Mutating an antibody Fv against ThiS

The target is the thiamine biosynthesis protein ThiS from Eubacteriales, and the binder is an antibody Fv, each chain numbered sequentially. Every structure and binding effect here is predicted by computation, not measured.

Target: MIQINGNEAMQADGMSIADYLQSEGYVLSHIAVERNEVIVSKKDYTDTRIQDGDVIEIVQFMGGG

Starting design: VH: QVQLVQSGAEVKKPGASVKVSCKASGYKTRANVRHWVRQAPGQGLEWMGYIVNGIDELEYNQKFKDRVTMTRDTSTSTVYMELSSLRSEDTAVYYCARNDYNHNFMAYWGQGTLVTVSS VL: DVVMTQSPLSLPVTLGQPASISCRSSQSLLNSNGINYLHWFQQRPGQSPRRLIYKASNRFSGVPDRFSGSGSGTDFTLKISRVEAEDVGVYYCSQNFETEITFGGGTKVEIK

The two are predicted to dock like this:
Amino acid sequence: MIQINGNEAMQADGMSIADYLQSEGYVLSHIAVERNEVIVSKKDYTDTRIQDGDVIEIVQFMGGG
Amino acid sequence: QVQLVQSGAEVKKPGASVKVSCKASGYKTRANVRHWVRQAPGQGLEWMGYIVNGIDELEYNQKFKDRVTMTRDTSTSTVYMELSSLRSEDTAVYYCARNDYNHNFMAYWGQGTLVTVSS
Amino acid sequence: DVVMTQSPLSLPVTLGQPASISCRSSQSLLNSNGINYLHWFQQRPGQSPRRLIYKASNRFSGVPDRFSGSGSGTDFTLKISRVEAEDVGVYYCSQNFETEITFGGGTKVEIK
């Protein structure tokens, strides 16, 4: 099972973090990603793949506009 | 059950500084946004800025940028707001607030810290 | 800065009757994904503010369903279908569409 922000997200299996964030419409400069309790550096978003068992938190710190 | 516990009330003289703390507990993620919002007696809410615990991101309201400093101690999930060059109009209750797990804006609020600036 | 204007400033209501609070923004709070970045908070006397409604119309968990939010763009409304004694307090709208977060001036709800 994959959890993103507390919700099951098996559709994300195998996607890069970058591709997932884009598909969900996040503005990358407005968020931070924590994967399995570790902050993922933005430079690693394209090379980090979401996989079964991941618990991901997408933290939005800037306004939505 | 996220809890935000702030440091106690302060009495300060004009020209001094105050540093208010806000400790979060009951949440497992490391990165979290902490906002600071103040409320002068009988007045509305005024946003001062945010700092993110766990990463190097912060933003100040331009009104306060020359007098406010926000810092963090990630190991204790504590953030700090320091306001310098205090004036009588800085007398207010200072709140911390944070977004929740689902990004919902300012879902949790601390109990508030009264800062009184008087001669 | 986005200016948030609430009306009325004071709203005396009879217990059991509806209440309606208006919030207007100086610019649209609707983003390209159809989301309004407008939120409502309640501050009971002597208490910290607490969450009510996020993204214009969504109730936070634990908020009674007599509270509802509506509106889009620049015009938003908070309604209480039947006011109860515990609903006394000041209600604030807020926007986080822009980085500079702003609040409305508040609407004080009281029982008459």

At the start, heavy CDR-H1 lies against target Glu34, Glu57 and Val59, while CDR-H3 reaches target Asn5, Gly6 and Ile58 to Gln60. Heavy Val33, Tyr50, Val52, Ile55 and Glu57 surround target Phe61. The light chain meets the target's tail, Met62 to Gly65. Each variant is compared with the parent sequence, meaning the best design so far.

1. Will the target be bound less tightly after heavy p.Tyr101Arg? Result: No, more tightly by prediction, and the mutation is kept. The CDR-H3 tyrosine rests against target Asn5 and Gly6. Arginine retains the Asn5 contact, adds a backbone hydrogen bond there and forms a salt bridge with target Glu57, a plausible source of the gain. Heavy His103 also switches its hydrogen bond from target Ile58 to Tyr26.

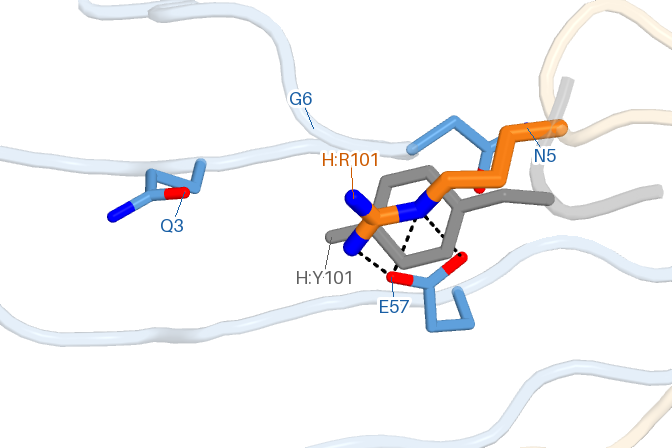
Heavy p.Tyr101Arg near target Asn5, Gly6 and Glu57, with the old side chain gray, the new one orange and target residues blue. The close-ups each come from a single predicted structure, whose polar contacts are dashed; a bond that most other predictions lack is treated as absent in the text.

2. Can you help me understand how heavy p.Tyr50Asp affects recognition? Result: Predicted recognition suffers. The CDR-H2 tyrosine leans on target Phe61, which aspartate hardly reaches. A short, charged side chain is probably a poor substitute for an aromatic ring beside this hydrophobic residue.

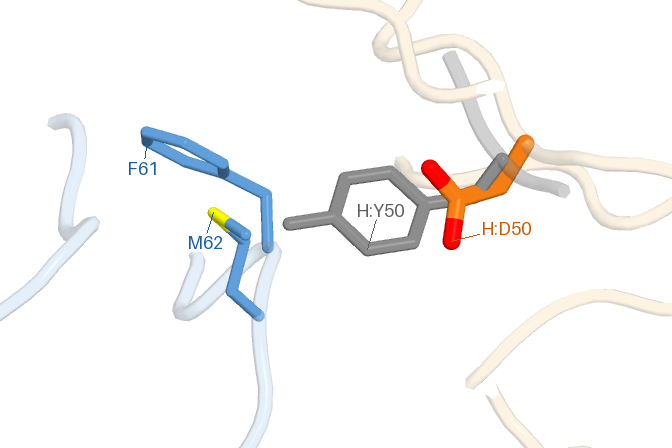
Heavy p.Tyr50Asp with target Phe61 and Met62.

3. Which binds more strongly, heavy p.Asn32Thr or the parent sequence? Result: Neither; they look equivalent in the model. Both asparagine and threonine only graze target Val59 from CDR-H1, so little is gained or lost.

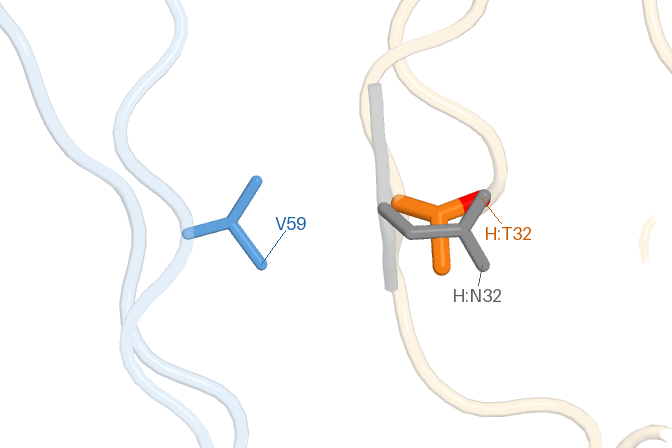
Heavy p.Asn32Thr beside target Val59.

4. How does heavy p.Arg101Gln alter recognition? Result: It is predicted to worsen. Neutral glutamine gives up the salt bridge to target Glu57 and the hydrogen bond to Asn5, scarcely meeting either residue. Heavy His103 picks up a hydrogen bond to target Glu57 but leaves Tyr26. Polarity alone seems not to replace arginine's reach and charge.

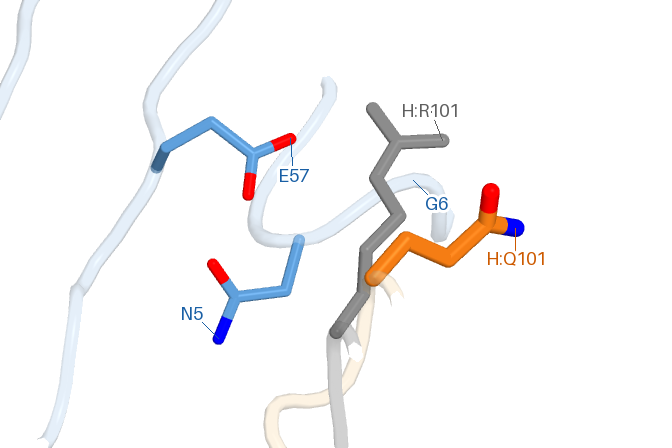
Heavy p.Arg101Gln with target Asn5, Gly6 and Glu57.

5. Will heavy p.Ala31Val loosen the hold on the target? Result: No, predicted binding is about equally tight. In CDR-H1, valine keeps alanine's backbone hydrogen bond to target Glu34 and its contact with Val59, adding contact with Glu34 and Ile39. That extra surface brings no clear benefit.

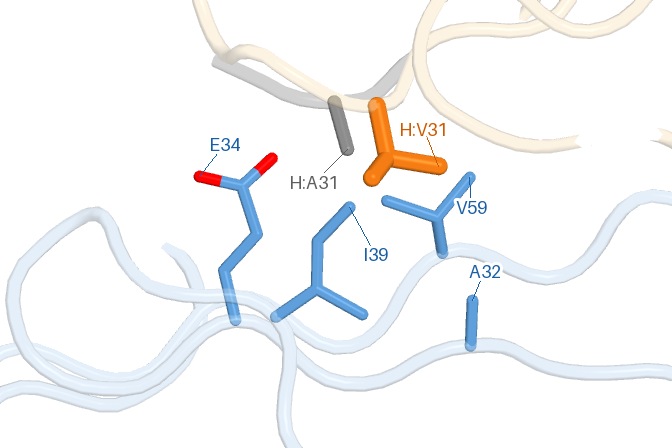
Heavy p.Ala31Val among target Ala32, Glu34, Ile39 and Val59.

6. What does heavy p.Glu57Val do to recognition? Result: Computed recognition looks essentially the same. Either side chain touches target Phe61 from CDR-H2, suggesting that the charge is dispensable. Nearby, heavy Tyr50 gains a hydrogen bond to that residue's backbone, while heavy Ile55 loses contact with it.

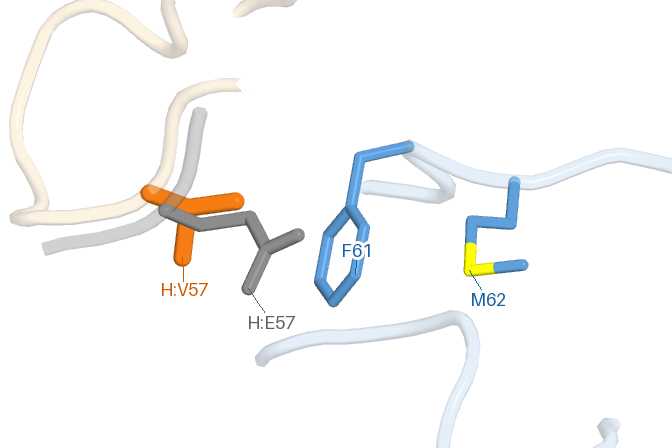
Heavy p.Glu57Val with target Phe61 and Met62.

7. How does heavy p.Arg101Gly rank against the parent sequence? Result: The parent is predicted to bind more strongly. Without a side chain, glycine forfeits the salt bridge to target Glu57, and the hydrogen bond to Asn5 goes too. Heavy His103 also slips away from target Ile58 and Gln60, perhaps because the loop is less well supported.

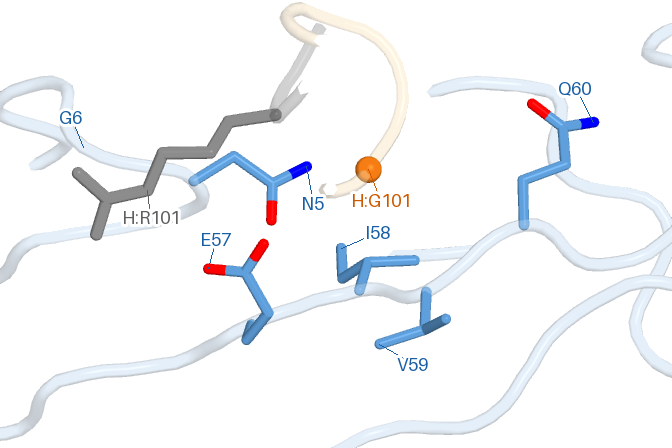
Heavy p.Arg101Gly near target Asn5, Glu57 and Ile58.

8. How does light p.Tyr37Gln change recognition? Result: Predicted recognition is about unchanged. The CDR-L1 tyrosine lies against target Gly63 and Gly64, whereas glutamine hydrogen-bonds to the Gly63 backbone. Light Asn31 and Asn96 also bond to target Gly63, while light Phe97 loses its bond to Gly65. The glycine-rich tail seems to accept alternative arrangements.

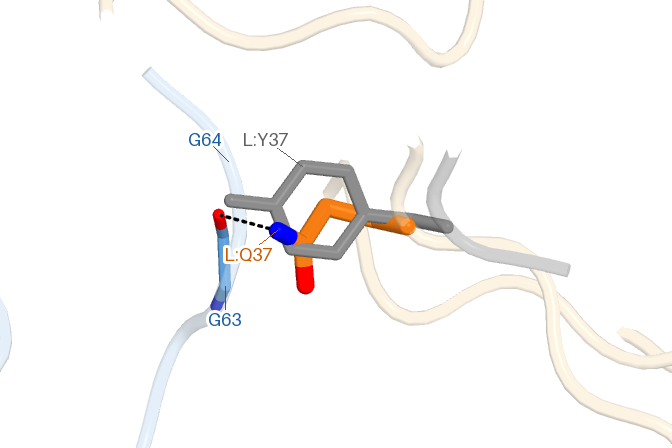
Light p.Tyr37Gln beside target Gly63 and Gly64.

9. Is the target held less tightly with heavy p.Arg30Gln? Result: No, about as tightly in the model. This CDR-H1 arginine only brushes target Glu34. Glutamine sits against it, making a backbone hydrogen bond there and another bond to the backbone of target Glu37. The contacts don't explain why these additions fail to help.

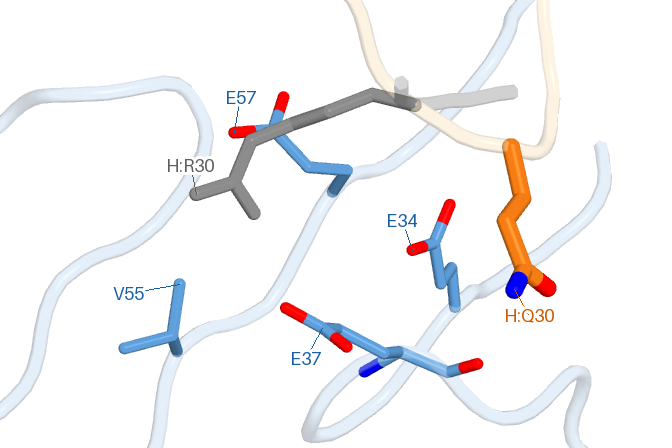
Heavy p.Arg30Gln near target Glu34 and Glu37.

10. What effect does heavy p.Ala31Leu have on recognition? Result: Predicted recognition improves, and this variant becomes the parent sequence. Alanine's backbone hydrogen bond to target Glu34 drops out, but leucine spreads beyond Val59 to Ala32, Val33, Glu34 and Ile39. Its longer side chain probably fills this largely hydrophobic patch better than alanine or valine.

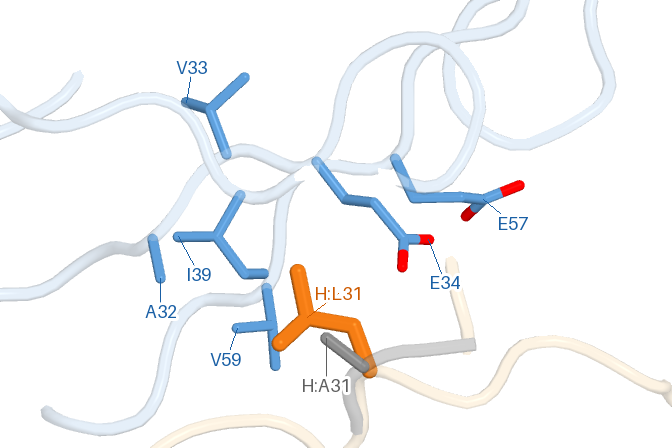
Heavy p.Ala31Leu among target Ala32, Val33, Glu34, Ile39 and Val59.

11. Is light p.Phe97Tyr or the parent sequence the stronger binder? Result: Neither stands out in the prediction. Both rings lie against target Gly64 and Gly65 from CDR-L3. Tyrosine adds a backbone-to-backbone hydrogen bond with Gly64 while light Asn31 loses its bond there, possibly an even trade.

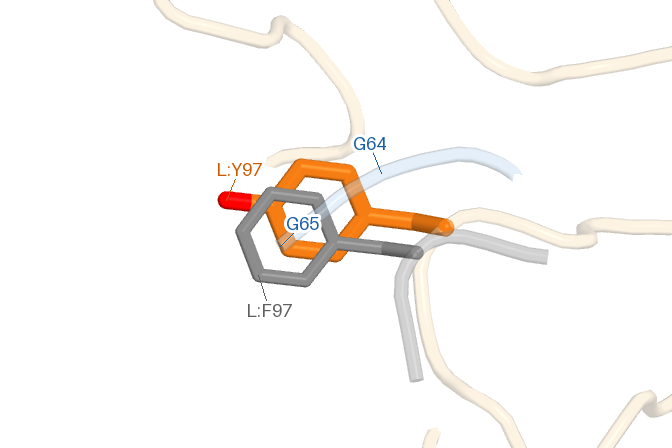
Light p.Phe97Tyr with target Gly64 and Gly65.

12. How does heavy p.Ile55Val affect recognition? Result: Modelled recognition stays about level. The smaller valine preserves this CDR-H2 position's contacts with target Ala32 and Ile39, so isoleucine's extra carbon appears unnecessary.

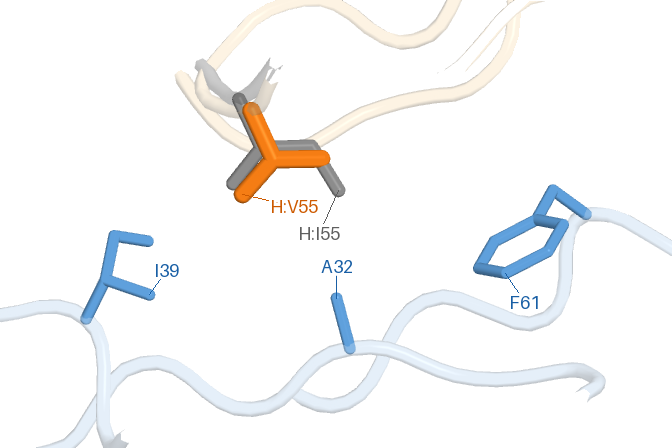
Heavy p.Ile55Val near target Ala32, Ile39 and Phe61.

13. Will light p.Phe97Asn weaken binding? Result: No, it is predicted to stay about as tight. The ring's contacts with target Gly64 and Gly65 vanish, as does light Asn31's bond to Gly64, but the new asparagine bonds to Gly65 backbone to backbone. An aromatic side chain appears optional here.

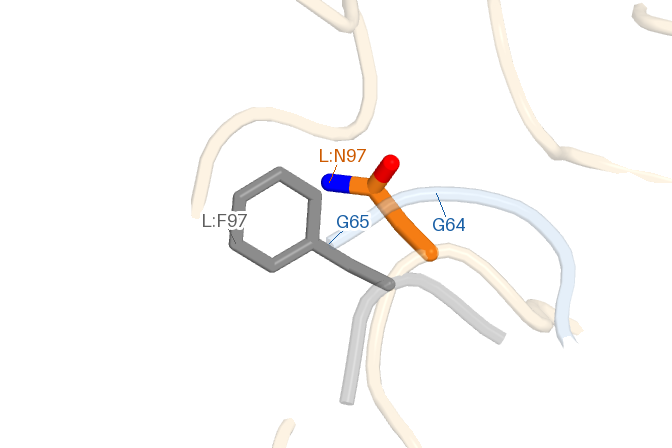
Light p.Phe97Asn with target Gly64 and Gly65.

14. What happens to recognition when heavy p.Arg30Ile and light p.Ile101Arg come together? Result: It is predicted to improve, and both are carried forward. Neither old residue keeps steady contact with the target. Heavy Ile30 now nestles against target Glu34, Glu37 and Ile39, with a backbone hydrogen bond to Glu34, and heavy Leu31 regains its own. Light Arg101, in CDR-L3, hydrogen-bonds to the backbone of target Phe61. Either mutation, or both, could account for the gain.

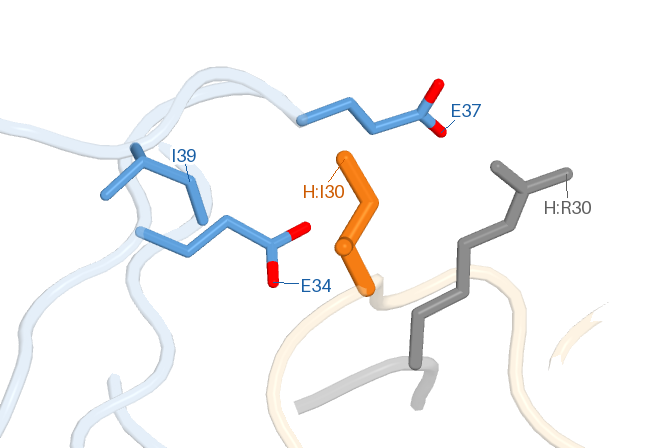
Heavy p.Arg30Ile beside target Glu34, Glu37 and Ile39.

15. How does heavy p.Leu31Tyr compare with the parent sequence? Result: The parent is predicted to bind far more strongly. Tyrosine still touches target Glu34, Ile39 and Val59, but loses Ala32, Val33 and the backbone hydrogen bond to Glu34. Neighboring heavy Ile30 also comes away from target Glu34 and Ile39. The rigid ring is probably too bulky for the space leucine fills.

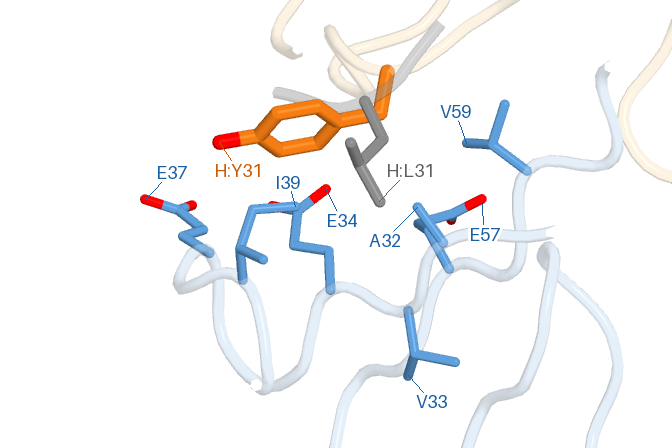
Heavy p.Leu31Tyr among target Ala32, Val33, Glu34, Ile39 and Val59.

The best design is variant 14, combining heavy p.Arg30Ile, p.Ala31Leu and p.Tyr101Arg with light p.Ile101Arg. It is predicted to bind far better than the start, with a confidently modelled interface.

Final design: VH: QVQLVQSGAEVKKPGASVKVSCKASGYKTILNVRHWVRQAPGQGLEWMGYIVNGIDELEYNQKFKDRVTMTRDTSTSTVYMELSSLRSEDTAVYYCARNDRNHNFMAYWGQGTLVTVSS VL: DVVMTQSPLSLPVTLGQPASISCRSSQSLLNSNGINYLHWFQQRPGQSPRRLIYKASNRFSGVPDRFSGSGSGTDFTLKISRVEAEDVGVYYCSQNFETERTFGGGTKVEIK

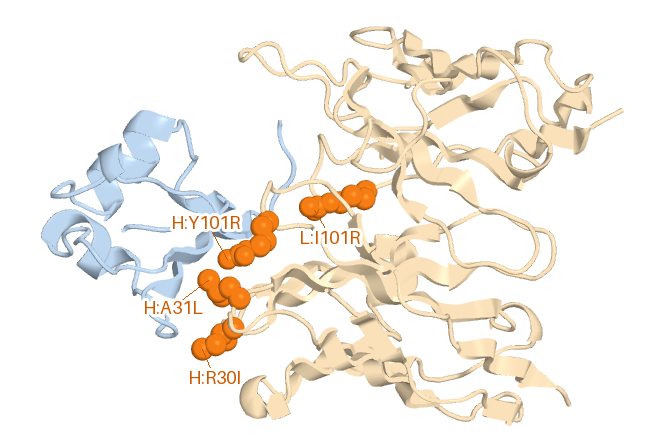
The final complex, with the target pale blue, the binder pale orange and side chains that differ from the start as orange spheres.

For this target, the predictions favor leucine at heavy 31 to cover the patch around target Ala32, Ile39 and Val59, arginine at heavy 101 to pair with target Glu57, and tyrosine retained at heavy 50 against target Phe61. They also favor heavy Ile30 with light Arg101, though only as a pair. Heavy 32, 55 and 57 and light 37 and 97 tolerate the substitutions tried, without gain. The predictions argue against a bulky ring at heavy 31, a short or neutral residue at heavy 101, and aspartate at heavy 50.